# Minibinder mutations against an archaeal DUF1805 domain-containing protein

Target sequence: MIQIQKIENSTGIRIEMQNAPLLLLIAEKGFIACGYLNIEIAEKIGDCACAVSGVKTFEDVLNAKIDVMTSRAKELGIVEGMPCSEALKLMG

Starting binder: GEIEELIEEFIEAVKDRISESFKKILRELAKKLDKFLDLKNKKDVKLLGRIISALISIFGDLSDPEFQKHAKKIIKKINEMAKKAQ

Co-folded model of the target and the binder:
């Protein structure tokens, strides 16, 4: 099952997978993703990206805290441990 | 359409790293994005670009020259689409 919907200032994509869902919240300047994200790849391609873990729903992502981020995300003032809802405000 | 073409190029880029069932999921994602996005709108093309960048960061392998070749083609096409959009 695939869900695409507006979530605050972002577009949310949720894809059911065998174990944990793939979750994305995509804002104007960047995106937050579930634990499937490879932060080293995101950094190399120049993305403003953050990752969270342990999430199953869009609401889980919004309540989660940033685990890791690219340098582009740090430039926006995002820090590890920041609530994703606050990080999304900085992304868009 | 163009979204399906981009997703097929992405599938080709990662085919050895994903299952046949997940390829079907990506094709369904392309159909849903085609209904959700208006590619005449530059904002929607940029959103598509971020979605593809996220997929590259989840499933990609930048040490693989063939993957890099496909990724560059996809990014180039998205940039061209953004220039044509309003």
């Amino acid at each position: 099952m695939i869900q695409i919907q507006k979530i605050e200032n972002s577009t949310g994509i949720r894809i059911e997978m065998q174990n944990a869902p793939l979750l994305l919240l995509i804002a104007e300047k960047g995106f937050i993703a579930c634990g499937y994200l490879n932060i080293e790849i995101a950094e190399k391609i120049g993305d403003c990206a953050c990752a969270v873990s342990g999430v199953k729903t869009f609401e889980d992502v919004l309540n989660a805290k940033i685990d890791v981020m690219t340098s582009r995300a740090k430039e926006l003032g995002i820090v590890e441990g920041m609530p994703c809802s606050e990080a999304l405000k900085l992304m868009g | 359409g163009e979204i399906e073409e981009l997703i097929e190029e992405f599938i080709e880029a990662v085919k050895d790293r994903i299952s046949e069932s997940f390829k079907k999921i990506l094709r369904e994602l392309a159909k849903k994005l085609d209904k959700f996005l208006d590619l005449k709108n530059k904002k929607d093309v940029k959103l598509l670009g971020r979605i593809i960048s996220a997929l590259i960061s989840i499933f990609g392998d930048l040490s693989d020259p063939e993957f890099q070749k496909h990724a560059k083609k996809i990014i180039k096409k998205i940039n061209e689409m953004a220039k044509k959009a309003q």

All structures and effects on binding described here are computed, not measured.

## I58->R

I58->R appears strongly detrimental to predicted binding. In binder helix 3, isoleucine rests on the target's L22, Y36 and L37. Arginine keeps L22 and Y36 but loses L37, and its charge probably suits this hydrophobic patch poorly. The starting design remains the current lead.

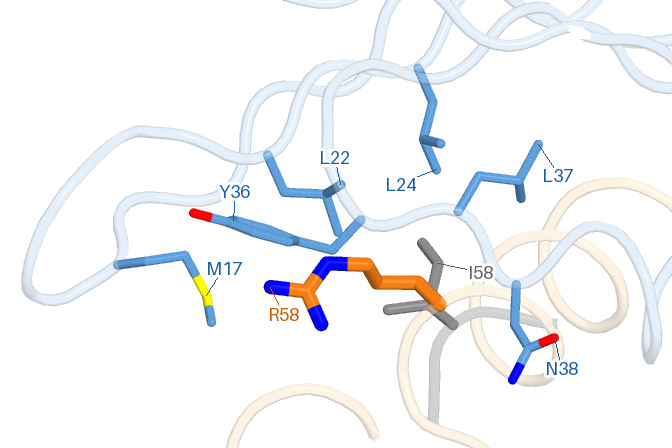
I58->R near target L22, Y36 and L37, with the old side chain gray, the new one orange and target residues blue. The close-ups each come from a single predicted structure, whose polar contacts are dashed; the description keeps to bonds found in a majority of the models.

## L47->Y, R50->K, A54->N

After L47->Y, R50->K and A54->N, the binder is predicted to bind far more loosely. These helix 3 positions originally cover target T11, I26, E28, L24 and F31. The mutant has no reliable modelled placement, so its contacts cannot explain the result. Larger, more polar residues at 47 and 54 may fit badly.

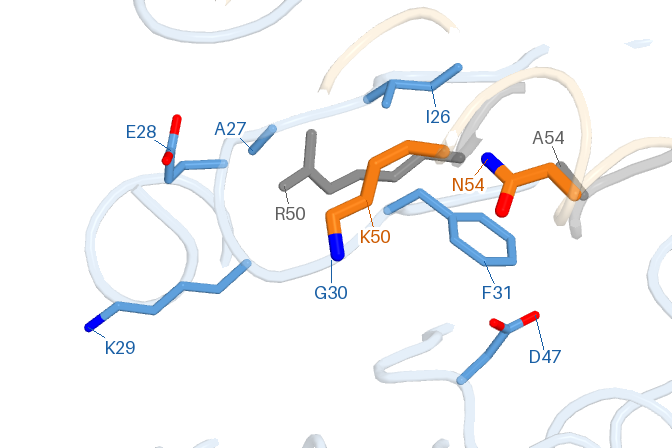
R50->K and A54->N near target I26, E28 and F31.

## E28->Q, L47->I, S57->H

E28->Q, L47->I and S57->H, when placed in the current lead, shift predicted binding very unfavorably. In helix 2, Q28 almost loses target I2. In helix 3, I47 keeps target T11 but leaves I26, and H57 gains a hydrogen bond to target D47 but loses the backbone hydrogen bond with target N38. The new contacts apparently do not make up for the losses.

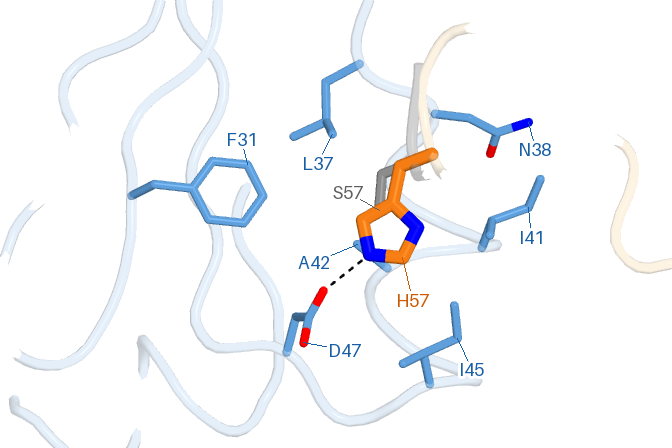
S57->H near target L37, N38, I45 and D47.

## L29->I, L33->Q, F36->V

Together, L29->I, L33->Q and F36->V appear highly detrimental to predicted binding. All lie in helix 2. I29 only grazes target I2, polar Q33 gives up target I4, and the smaller V36 retains I4 but not T11. Thinner hydrophobic cover over these target strands is a plausible cause.

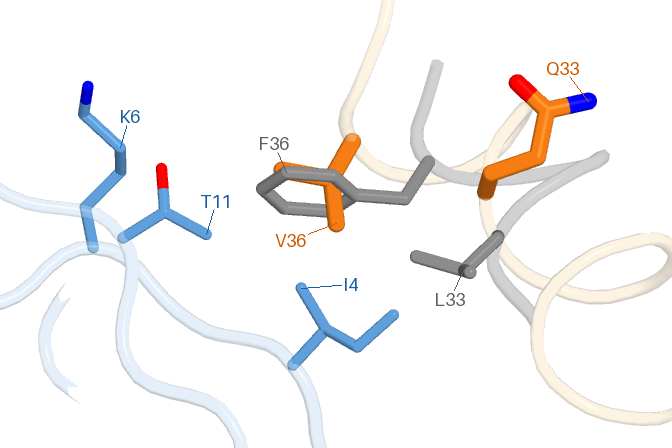
F36->V and L33->Q near target I4, K6 and T11.

## I25->W, S57->L, L62->W

After I25->W, S57->L and L62->W, the binder is expected to bind much more weakly. W25, in helix 2, trades target I2 for I15. L57 adds hydrophobic contact but loses the backbone bond with target N38, and loop residue W62 trades target K44 for I45. Binder I58 also loses target L22, suggesting that the added bulk unseats helix 3.

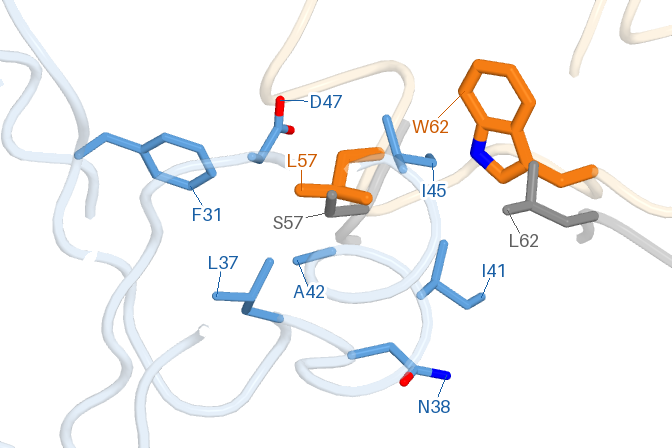
S57->L and L62->W near target L37, N38, I41 and I45.

## R50->K

R50->K, when placed in the current lead, favorably shifts predicted binding. Arginine lies against target I26 and E28 and hydrogen-bonds to the backbones of A27 and E28. Lysine keeps I26 and the E28 backbone bond, and settles against target K29 and G30. Its slimmer tip may fit this turn better while preserving the positive charge.

This mutant becomes the current lead. The result also suggests that lysine was not the problem when combined with L47->Y and A54->N.

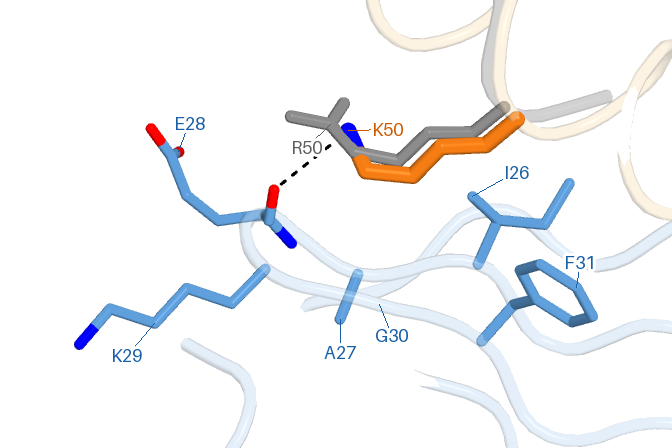
R50->K near target I26, A27, E28, K29 and G30.

## G60->R

G60->R appears strongly detrimental to predicted binding. Binder G60, in the loop after helix 3, only brushes target I41, whereas arginine packs against it. The added contact does not explain the loss, but the loop may need a backbone shape that glycine adopts most easily.

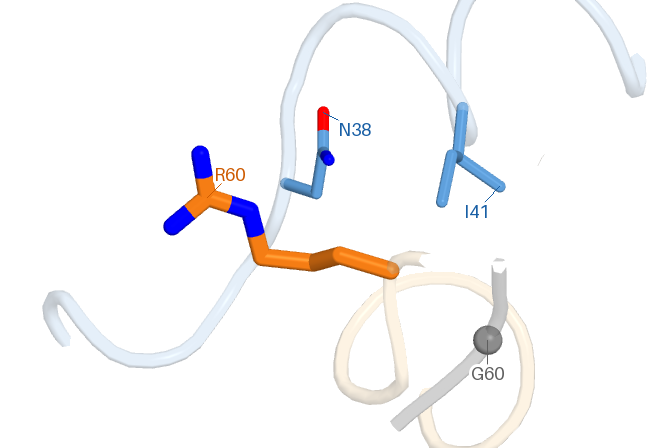
G60->R near target N38 and I41.

## G60->V

After G60->V, the binder is predicted to bind more loosely, though the drop is smaller than with arginine. Valine, like glycine, makes only marginal contact with target I41. A penalty for both charged and nonpolar replacements fits a backbone role for G60, which stays.

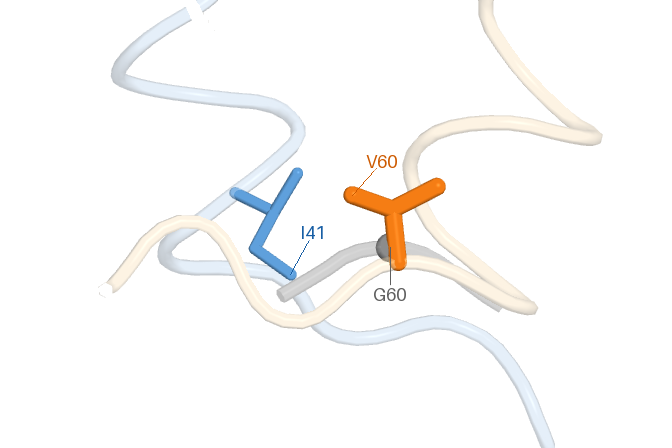
G60->V near target I41.

## L47->R, I51->F, A54->E

L47->R, I51->F and A54->E, when placed in the current lead, shift predicted binding sharply for the worse. The original helix 3 residues meet a largely hydrophobic surface of target T11, I13, L24, I26 and F31. No dependable complex emerges for the mutant. Burying charges and a larger ring there is probably costly, but the effects cannot be separated.

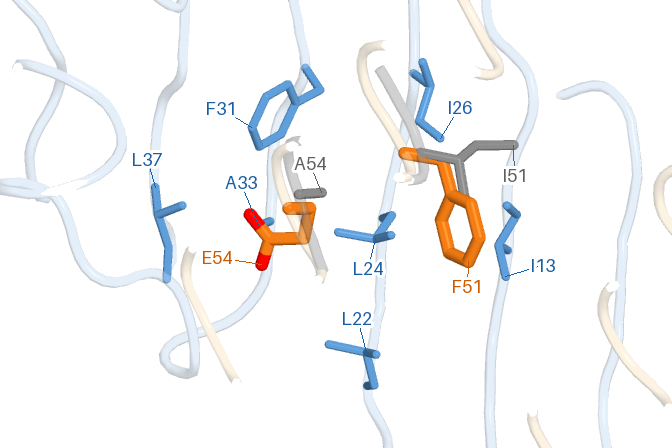
A54->E and I51->F near target I13, L24, I26 and F31.

## S21->R, F36->L, S57->A

S21->R, F36->L and S57->A appear beneficial to predicted binding. In helix 2, R21 lightly reaches target Q18, where serine had no steady contact, and L36 keeps target I4 while releasing T11. A57 loses serine's hydrogen bond to the target A42 backbone but keeps the N38 backbone bond and the packing on L37, I41 and A42. Binder K32 gains target I4 as L33 withdraws, and binder F59 gains target M17.

A small nonpolar residue may suit position 57, although no mutation can be credited alone. All three are carried into the current lead.

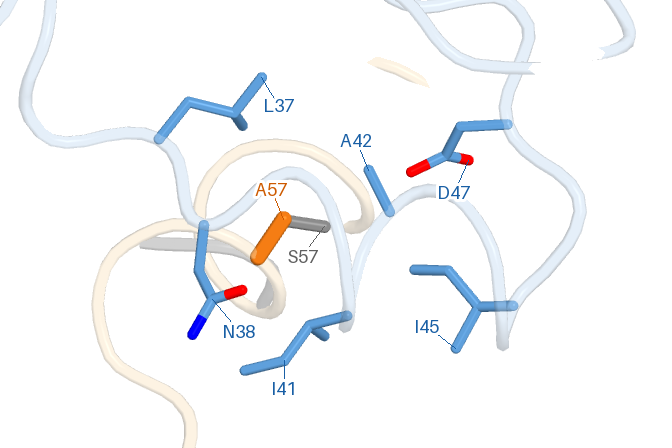
S57->A near target L37, N38, I41 and A42.

## L48->F

After L48->F, the binder is expected to bind about as before. Neither side chain at this helix 3 position steadily contacts the target, which may be why the ring is tolerated. The current lead keeps leucine.

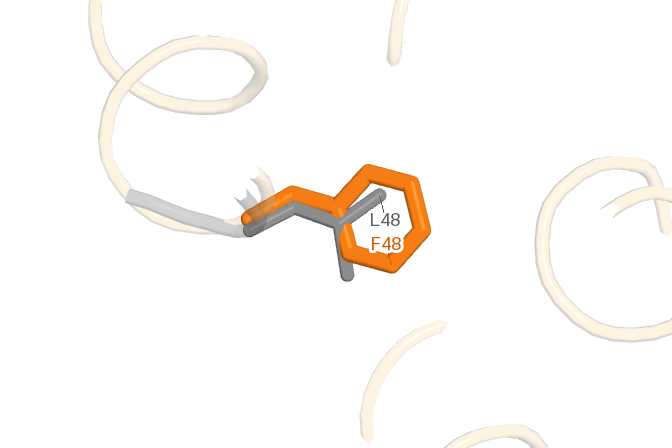
L48->F, with no target residue close enough to show.

## L29->A, K43->N, D61->E

L29->A, K43->N and D61->E, when placed in the current lead, shift predicted binding very unfavorably. A29 is almost out of reach of target I2, which binder I25 and E28 also lose. Position 43, in helix 3, still has no steady contact, and loop position 61 still only skims target I41. Uncovering I2 is the likeliest cause, though it is not isolated.

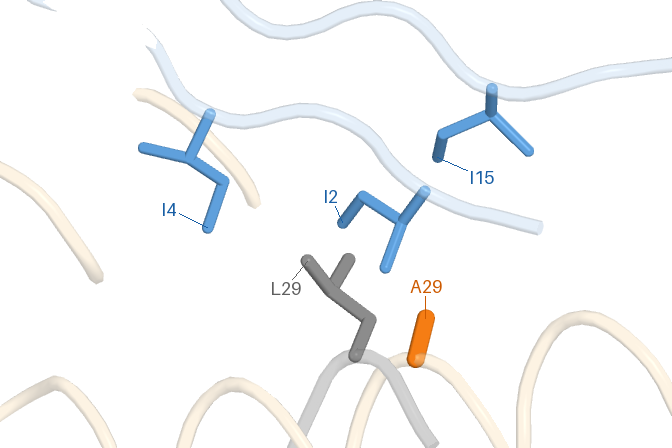
L29->A near target I2, I4 and I15.

## I75->L

I75->L appears inconsequential for predicted binding. Both residues pack from helix 4 against target I45, suggesting that either aliphatic shape serves. The mutation is not kept.

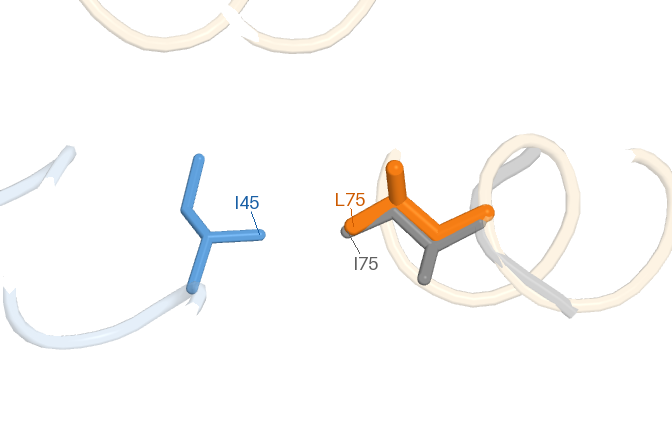
I75->L near target I45.

## E28->R, K32->V, L33->I

After E28->R, K32->V and L33->I, the binder is predicted to bind far more loosely. R28 still meets target I2, and I33, like leucine, hardly contacts target I4. V32 reaches only I4, whereas lysine's long chain spans I2 and I4, and binder I25 loses I2 too. Valine and isoleucine also favor helices less than the residues they replace, which may weaken helix 2.

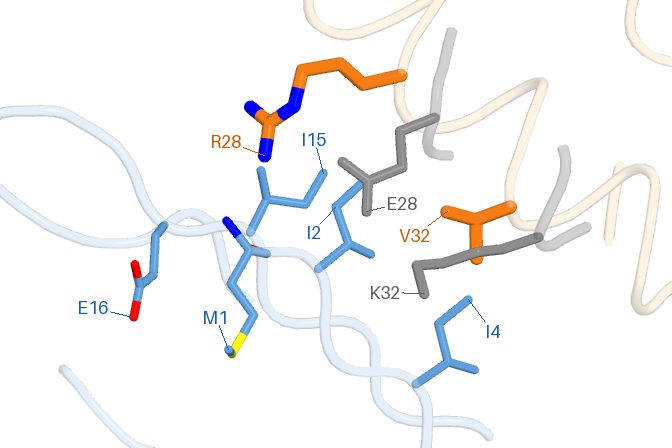
K32->V and E28->R near target I2, I4 and I15.

## I74->F

I74->F, when placed in the current lead, leaves predicted binding about where it was. This helix 4 position has no lasting target contact with either residue. Binder I25 moves from target I2 to I15, as it does with L48->F, so that shift alone seems harmless. I74 stays.

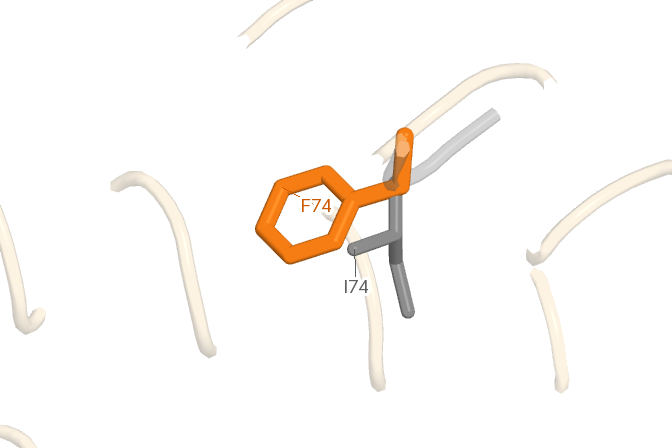
I74->F, with no target residue close enough to show.

## L33->R, K43->M, L55->E

L33->R, K43->M and L55->E appear severely detrimental to predicted binding. In the current lead, L33 and helix 3 residue L55 only graze target I4 and L22, respectively, and K43 has no steady contact. The mutant cannot be placed with confidence. Charges replacing the leucines might disturb the binder's own core, but the contacts do not establish this.

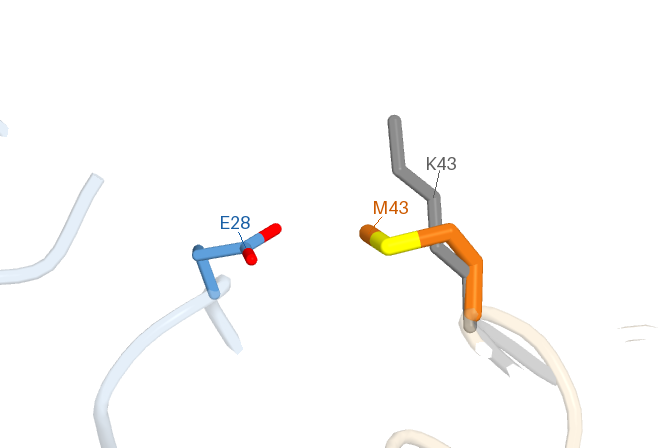
K43->M near target E28.

## D38->N, L47->Q, S53->A

After D38->N, L47->Q and S53->A, the binder is expected to bind much more weakly. Loop position 38 stays clear of the target, and position 53 in helix 3 remains a marginal contact. Q47 hydrogen-bonds to target T11 but gives up leucine's packing on T11 and I26, probably a poor exchange.

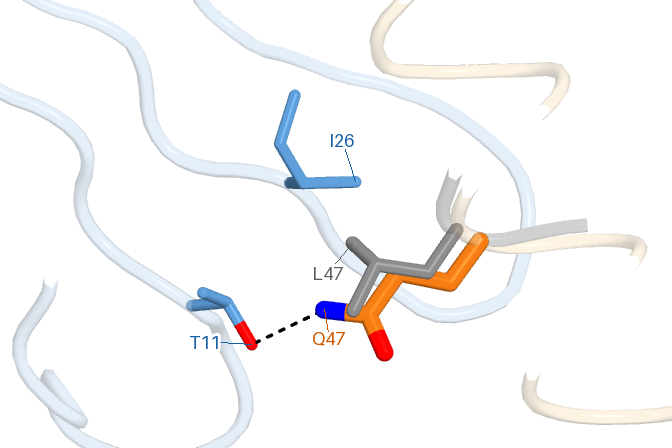
L47->Q near target T11 and I26.

## L62->K

L62->K, when placed in the current lead, unfavorably shifts predicted binding. Leucine packs from its loop against target I41 and K44. Lysine keeps I41 and forms a salt bridge with target E40, but loses K44. An exposed ion pair may be worth less than the lost packing, so L62 stays.

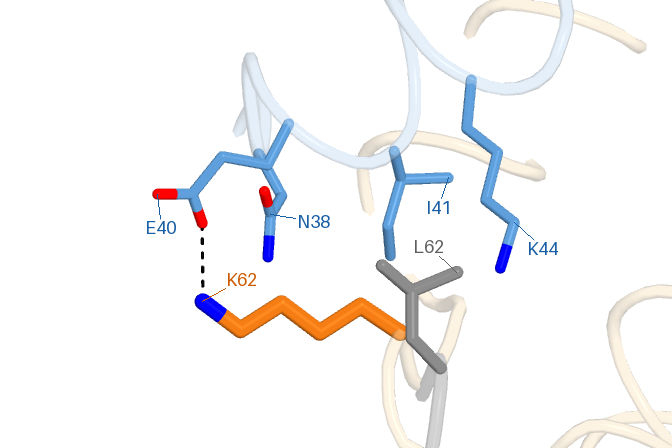
L62->K near target E40, I41 and K44.

## Final design

The best design carries S21->R, F36->L, R50->K and S57->A. Its modelled interface is confident, and it is predicted to bind far better than the starting binder.

Final sequence: GEIEELIEEFIEAVKDRISERFKKILRELAKKLDKLLDLKNKKDVKLLGKIISALIAIFGDLSDPEFQKHAKKIIKKINEMAKKAQ

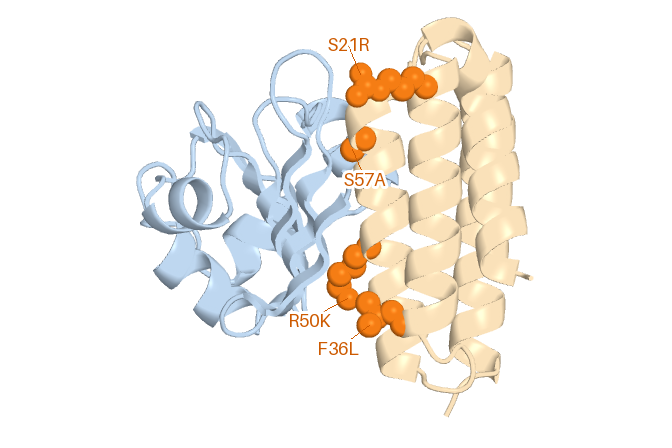
The final complex, with the target pale blue, the binder pale orange and side chains that differ from the start as orange spheres.

## What the target wants

The predictions favor a mostly hydrophobic helix 3, with binder L47 and I51 over target I26, a small A54 against target L24 and F31, and I58 and F59 on target L22. Lysine is preferred to arginine at binder position 50. Position 57 seems best kept small, preserving the backbone bond with target N38.

In binder helix 2, the favored designs cover target I2 and I4 with L29, L36 and the long chain of K32. The loop after helix 3 favors glycine at 60 and leucine at 62, and either isoleucine or leucine serves at 75.

The predictions argue against charge at binder position 58 and, less directly because those mutations came in groups, against polar residues at 47 and 54, bulk at 57 and shorter side chains at 29 and 32. New hydrogen bonds or salt bridges do not appear to repay lost hydrophobic packing.